# Side-chain changes in a minibinder against ribonuclease P protein component 2

The surface covered by the binder runs from a helical face, bearing arginines, alanines and tyrosines, across short loops to neighbouring β-strands. It belongs to ribonuclease P protein component 2 from Candidatus Bathyarchaeota archaeon, and a 69-residue minibinder meets it with its first two helices. All structures and effects on binding described here are computed, and none has been measured.

Target sequence: MSFSIFSDGVFNEKEVQDAVMESILQLYGLKGLSLIAPTLIEFDEKDQRGIIRCNHSYLRLMRASLAYVTSIRGSGASIIVKKVSGTIKSLKS

Starting binder sequence: NPAEELAHIIAVRFARANGKNARILVKHGMTKKELEEYRDEQLEIAADFSEELKEKVLAVFEEVLAKMQ

Each step changes binder residues in the reference, the best design so far, and is compared with it. The starting binder is the first reference.

## Step 1: Tyr38→Ala + Glu44→Trp

In binder helix 2, Tyr38 rests against target Ile80, while Glu44 has no lasting partner. The variant ranks worse and is dropped. Trp44 reaches target Arg60, but Ala38 loses Ile80, and the new contact may not repay that loss.

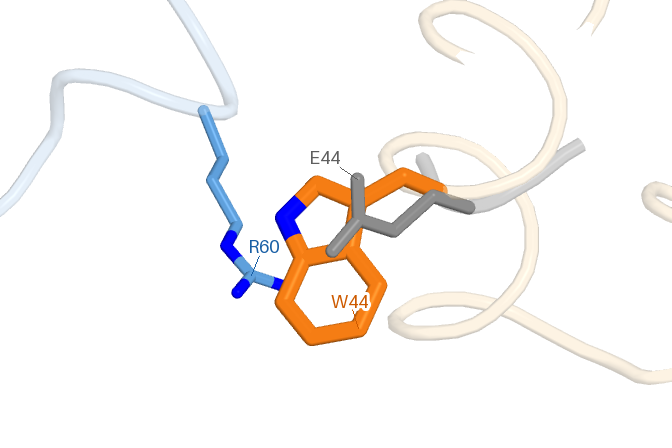
Glu44→Trp beside target Arg60, with the old side chain in gray, the new one in orange and target residues in blue. These views use one predicted model apiece and draw its polar contacts as dashes; a bond that most other predictions lack is treated as absent in the text.

## Step 2: Asp48→Glu + Leu53→Met

Asp48, in helix 2, forms a salt bridge with target Arg60, and Leu53, in helix 3, lies outside the interface. Predicted binding is essentially unchanged, so the reference stays. The longer Glu48 preserves the bridge, and Met53 likewise finds no steady partner.

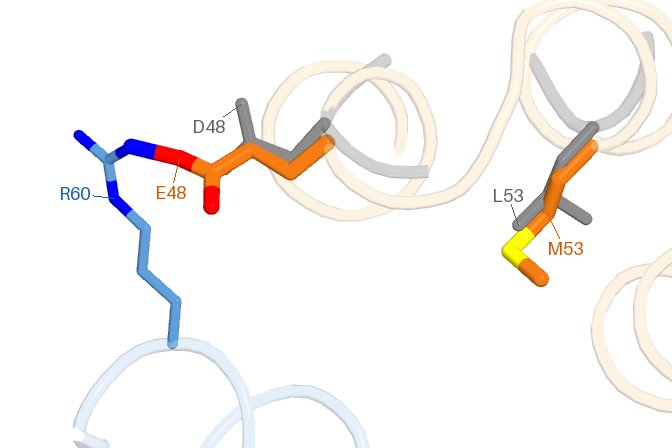
Asp48→Glu + Leu53→Met, with target Arg60.

## Step 3: Ala17→Met + Lys20→His

Along helix 1, Ala17 sits against target Tyr68 and Lys20 against target Thr70. Replacing both is predicted to be very harmful, and neither change is kept. The binder can no longer be placed reliably. Methionine may overfill the space beside Tyr68, although histidine could also contribute.

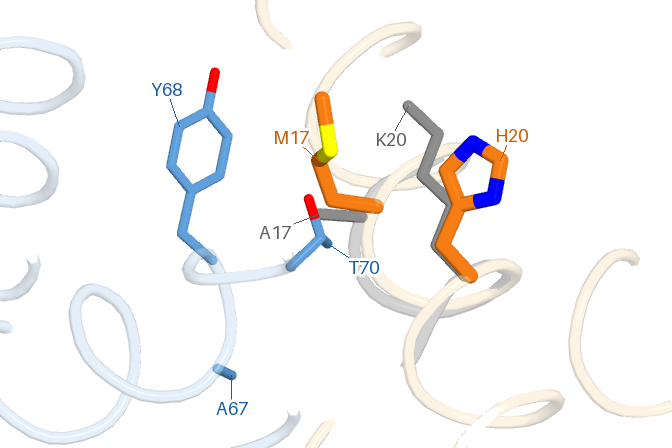
Ala17→Met + Lys20→His near target Ala67, Tyr68 and Thr70.

## Step 4: Asn21→Phe + Phe49→Trp

Asn21, in helix 1, hydrogen-bonds to the target backbone at Ala67 and Val69 and to target Ser78. Phe49, in helix 2, touches target Tyr28. The variant ranks far worse and is discarded. It has no dependable binding mode, plausibly because a phenyl ring cannot make the amide's hydrogen bonds, though the bulkier Trp49 may add to the damage.

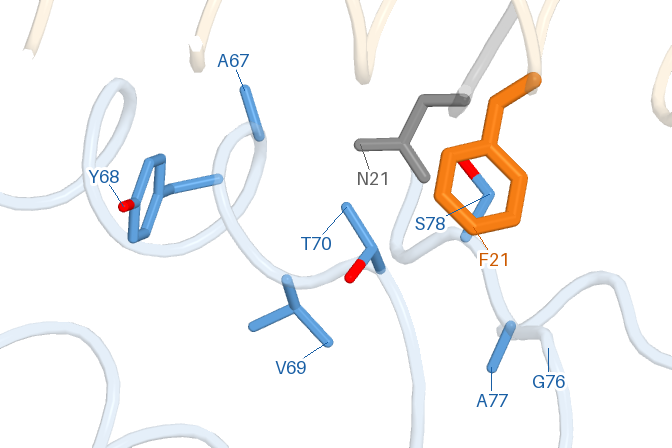
Asn21→Phe among target residues including Ala67, Val69 and Ser78.

## Step 5: Asn21→Asp + Asp48→Trp

These changes replace the amide bonded to target Ala67, Val69 and Ser78 and the acid paired with target Arg60. Predicted binding is sharply reduced, and the reference stands. The binder's placement is again uncertain. Aspartate resembles asparagine in shape but cannot donate hydrogen bonds to backbone carbonyls, and tryptophan cannot form a salt bridge; either could matter.

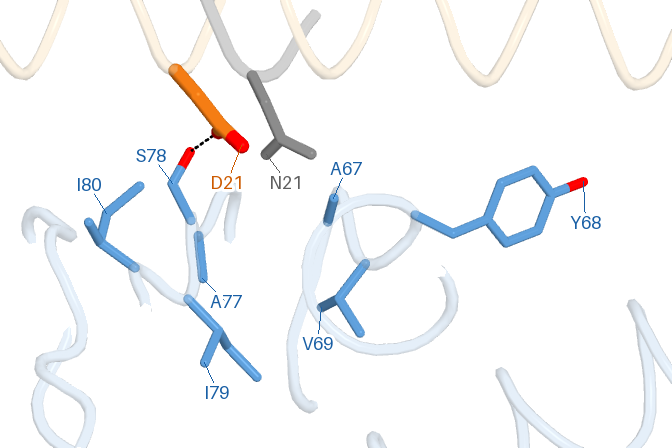
Asn21→Asp with nearby target residues, including Ala67, Val69 and Ser78.

## Step 6: Ala17→Asp + Leu25→Glu

Ala17 meets target Tyr68, and Leu25, further along helix 1, nestles against target Phe6, Ser78 and Ile80. The pair is computed to be strongly unfavorable and is set aside. No convincing complex emerges. Both changes put charge against largely nonpolar surface, where shedding water is probably costly.

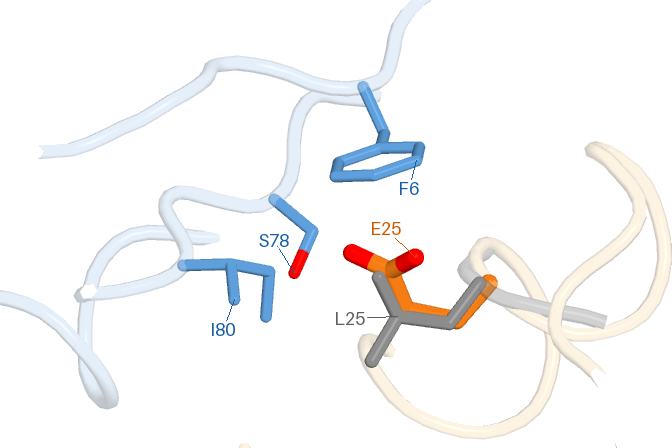
Leu25→Glu, with the variant laid onto the earlier design's pose, near target Phe6, Ser78 and Ile80.

## Step 7: Glu41→Gln + Asp48→Glu

In helix 2, Glu41 and Asp48 form salt bridges with target Arg63 and Arg60, respectively. The changes are predicted to be harmless but bring no gain, and are not retained. Glu48 holds its bridge while Gln41 only grazes Arg63, suggesting that the Arg63 bridge is dispensable.

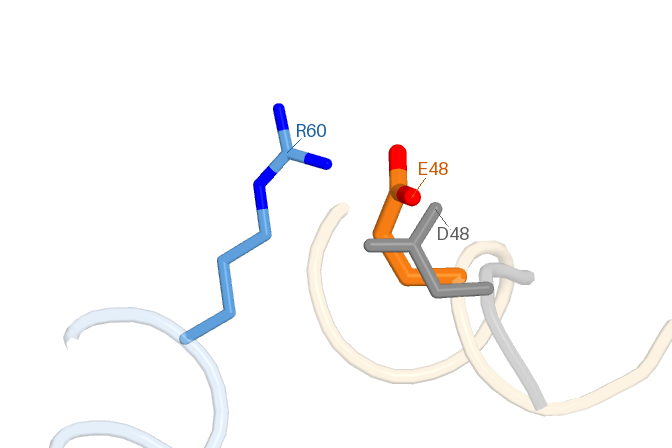
Asp48→Glu beside target Arg60.

## Step 8: Ala17→Val

Only the alanine facing target Tyr68 changes here. The design ranks worse, leaving the reference in place. Even this modest enlargement leaves the binder without a trustworthy orientation. Together with the methionine and aspartate variants, it suggests that position 17 has room for little more than a methyl group.

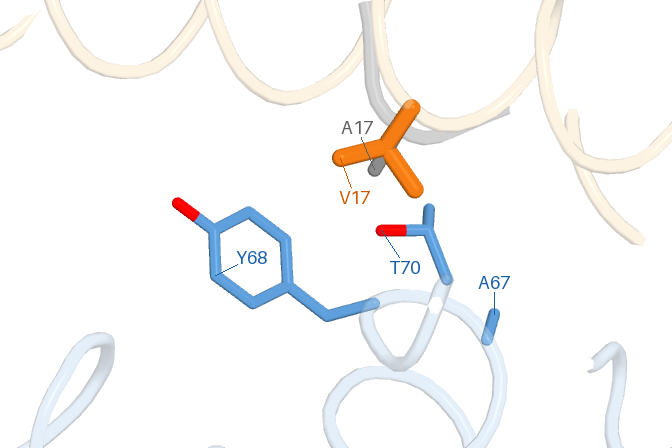
Ala17→Val near target Ala67, Tyr68 and Thr70.

## Step 9: Asn21→Gln + Asp48→Glu

The side chain bonded to target Ala67, Val69 and Ser78 and the one bridging to target Arg60 each gain a methylene. Predicted binding is greatly reduced, and the variant is dropped. No reliable arrangement of the two proteins is found. Since Glu48 is tolerated in steps 2 and 7, suspicion falls on Gln21, whose amide probably overshoots its partners.

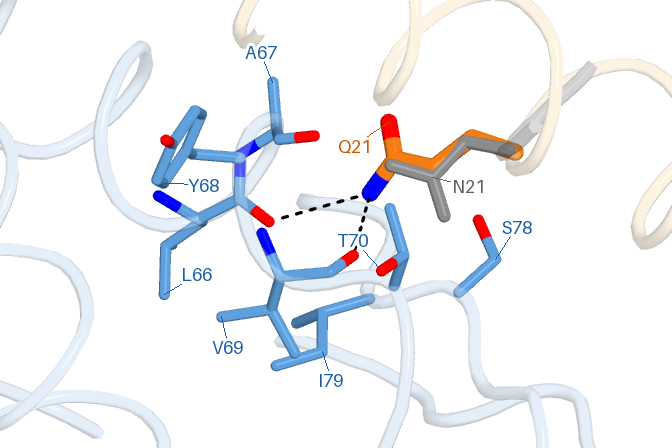
Asn21→Gln among target residues including Ala67, Val69 and Ser78.

## Step 10: Glu41→Lys + Phe49→Tyr

Glu41 pairs with target Arg63, and Phe49 leans on target Tyr28. The variant ranks about level with the reference, which is retained. Lys41 brings like charge close to Arg63, and Tyr49 has no persistent contact. That both are tolerated suggests that neither original interaction carries much weight.

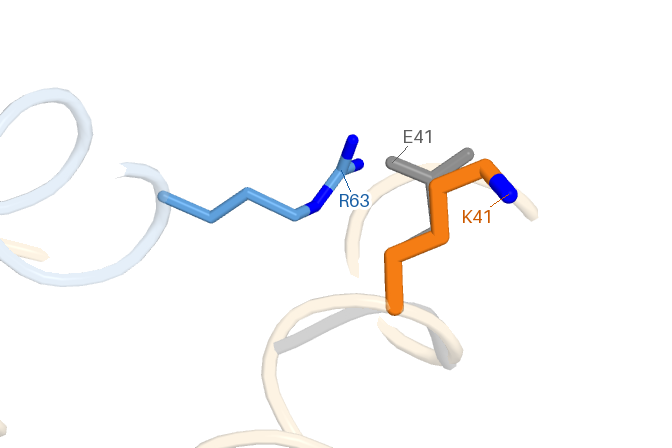
Glu41→Lys beside target Arg63.

## Step 11: Gln42→Leu

Gln42, in helix 2, only brushes target Ala67. With leucine there, the modelled interface improves, and this design becomes the reference. Leu42 settles against Ala67, while binder Asn21 gains contact with target Thr70 and loses its hydrogen bond to Ser78. A nonpolar side chain probably suits the alanine's methyl group better than an amide does.

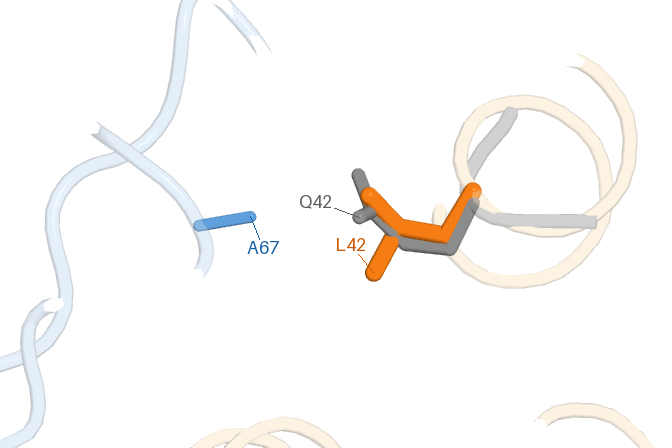
Gln42→Leu beside target Ala67.

## Step 12: Glu41→Gln

The salt bridge from Glu41 to target Arg63 is now the only feature altered. Predicted binding is virtually unchanged, and glutamate stays. Gln41 hydrogen-bonds to Arg63 instead, further evidence that this position needs no negative charge.

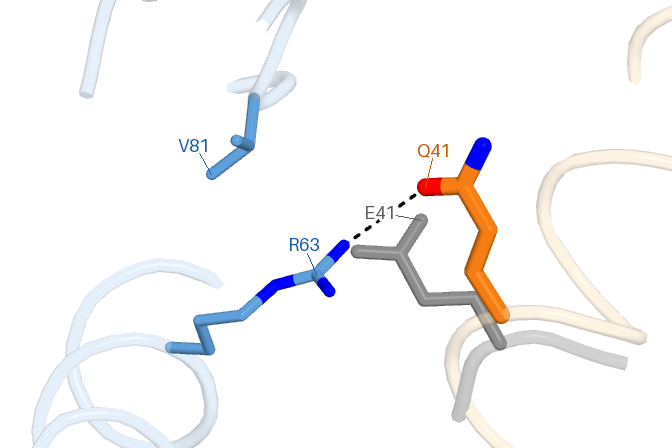
Glu41→Gln with target Arg63 and Val81.

## Step 13: Leu25→Met + His28→Asn

Leu25 lies against target Phe6, Ser78 and Ile80. His28, late in helix 1, touches target Phe6 and Ser7 and hydrogen-bonds to Asp8 and the Ser7–Asp8 backbone. The modelled interface deteriorates, so neither change goes forward. Met25 loses Phe6, and Asn28 stays near Phe6 and Ser7 without the hydrogen bonds. Either loss could be responsible, even though binder Met30 now reaches Phe6.

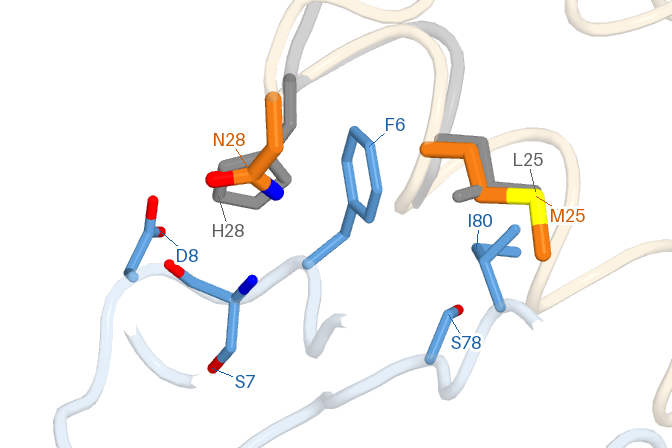
Leu25→Met + His28→Asn with target Phe6, Ser7, Asp8, Ser78 and Ile80.

## Step 14: Asn18→Gln + Ile24→Arg

In helix 1, Asn18 scarcely reaches target Ala67, and Ile24 covers target Gly76, Ala77 and Ser78. The combination is computed to be favorable and joins Leu42 in the new reference. Gln18 hydrogen-bonds to the Ala67 backbone. Arg24 still lies along Gly76 and Ala77, and adds hydrogen bonds to Ser78 and the backbone of Thr70 and Ala77. Binder Asn21 also regains its Ser78 bond. Longer donors seem to suit this exposed backbone, though the credit cannot be divided between them.

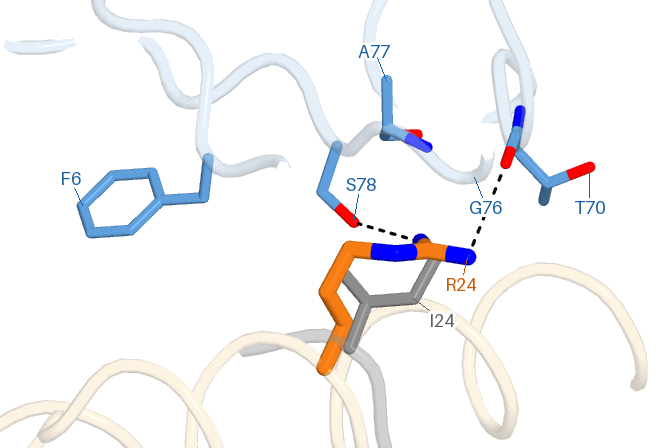
Ile24→Arg with target Phe6, Thr70, Gly76, Ala77 and Ser78.

## Step 15: Arg13→Leu

Arg13, in helix 1, lies against target Tyr68. Leucine is predicted to be harmless, but without a gain it is not adopted. Leu13 makes only glancing contact with the ring, so this interaction probably contributes little.

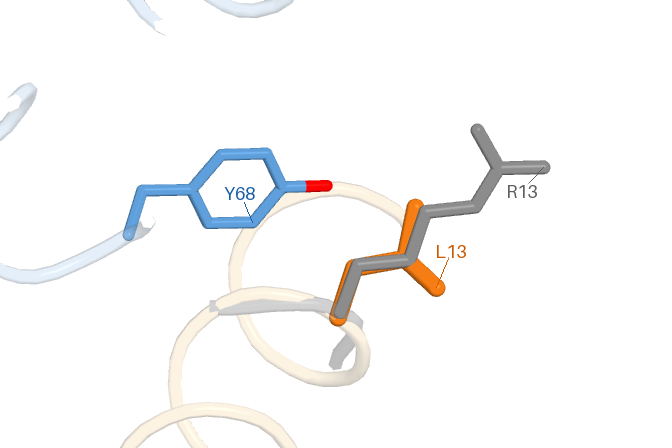
Arg13→Leu beside target Tyr68.

## Step 16: Phe14→Arg + Ile45→Val

Phe14, in helix 1, contacts target Ala64, Ala67 and Tyr68, and Ile45, in helix 2, contacts target Arg63 and Ala64. The modelled interface deteriorates badly, and the reference holds. The binder shifts: Arg14 hydrogen-bonds to Tyr68, Val45 meets target Leu27, Ala64 and Tyr68, and Gln18 loses its Ala67 bond. The original hydrophobic pair probably helps seat the binder on the target helix.

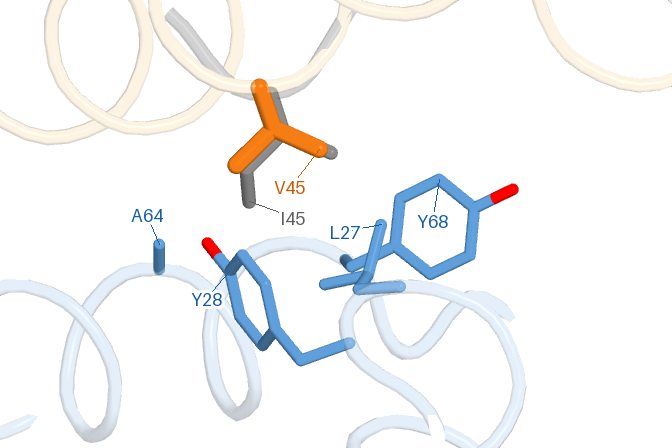
Ile45→Val, with the old binder laid onto the new pose, near target Leu27, Tyr28, Ala64 and Tyr68.

## Step 17: Tyr38→Arg + Asp48→His

Tyr38 covers target Ile80, and Asp48 forms its salt bridge with target Arg60. Predicted binding is improved, and both changes enter the reference. Arg38 maintains the Ile80 contact, presumably through its long aliphatic stem, which the alanine of step 1 lacks. His48 lies against Arg60 and hydrogen-bonds to it, so a salt bridge appears unnecessary here. Other contacts come and go, and the source of the gain is unclear.

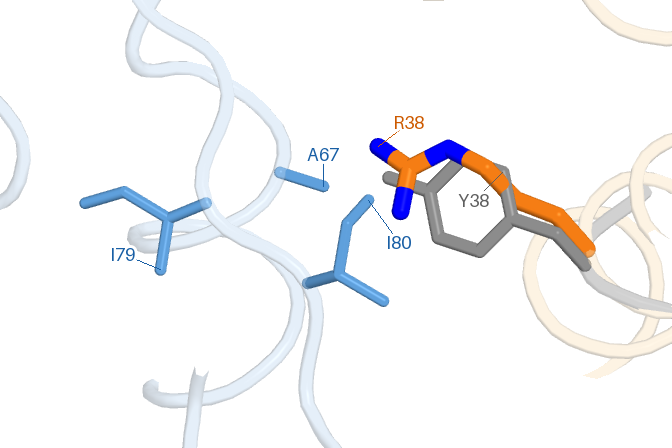
Tyr38→Arg near target Ala67, Ile79 and Ile80.

## Step 18: Asn21→Thr + Arg24→Leu

Between them, Asn21 and Arg24 hydrogen-bond to target Ser78 and the backbone of Ala67, Val69, Thr70 and Ala77. This variant ranks much worse and is abandoned. Thr21 touches Thr70 and Ser78, and Leu24 touches Ala77 and Ser78, but those hydrogen bonds are gone. Simple contact seems a poor substitute for them.

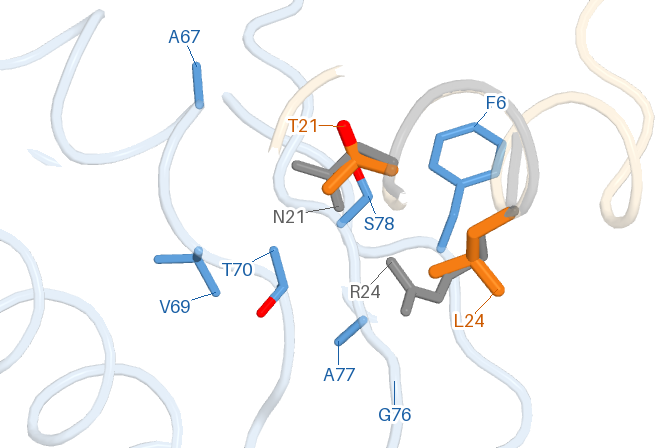
Asn21→Thr + Arg24→Leu with target residues including Ala67, Val69, Thr70, Ala77 and Ser78.

## Step 19: Lys20→Ile

Lys20 rests on target Thr70. Predicted binding is about the same with isoleucine, and lysine remains. Ile20 keeps the contact, which probably depends more on carbon atoms than on charge.

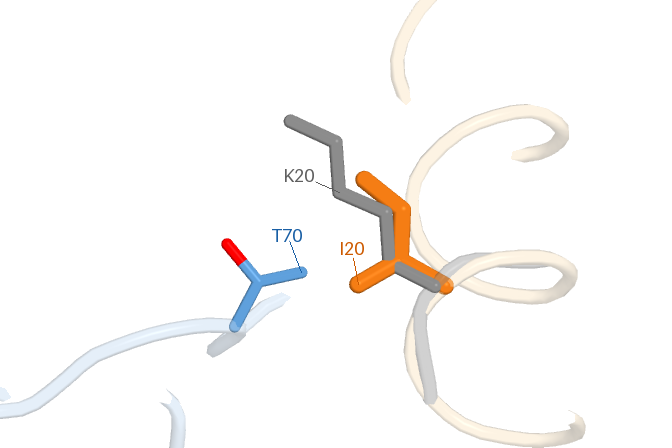
Lys20→Ile beside target Thr70.

## The final design

The best design is that of step 17, carrying Asn18→Gln + Ile24→Arg + Tyr38→Arg + Gln42→Leu + Asp48→His. It ranks far better than the start, and its interface is predicted with confidence, although Leu42 no longer shows a steady contact with the target.

Final binder sequence: NPAEELAHIIAVRFARAQGKNARRLVKHGMTKKELEERRDELLEIAAHFSEELKEKVLAVFEEVLAKMQ

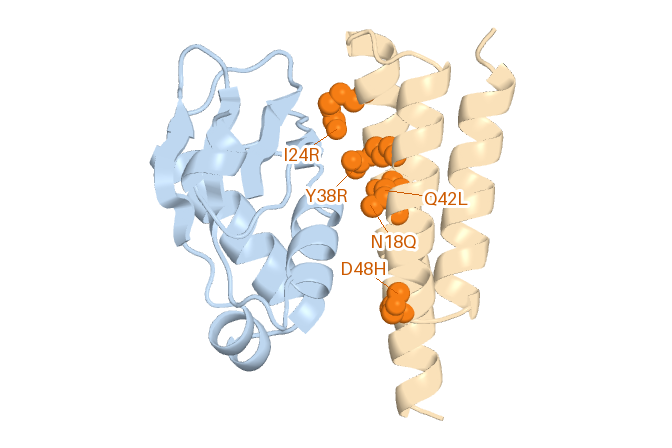
The whole final complex, with the target in pale blue, the binder in pale orange and side chains that differ from the start as orange spheres.

## What this target wants from a binder

The predictions favor hydrogen bonds from helix 1 to target Ser78 and the backbone around Ala67, Val69, Thr70 and Ala77. Binder Asn21 appears central, since every variant replacing it ranks far worse, though each carries a second change. Gln18 and Arg24 together extend this network.

Around it, the models favor a small Ala17 against target Tyr68, hydrophobic Phe14, Ile45 and Leu42 toward the target helix, and Leu25 with His28 toward target Phe6, Ser7 and Asp8. Binder position 38 appears to need a side chain long enough to reach target Ile80, and position 48 a polar partner for target Arg60, not necessarily an acid. Binder positions 13, 20, 41 and 49 look more permissive.

The changes to avoid, on these predictions, are enlarging Ala17, altering the length or chemistry of Asn21, and placing charge at the nonpolar contacts of binder positions 14, 17 and 25.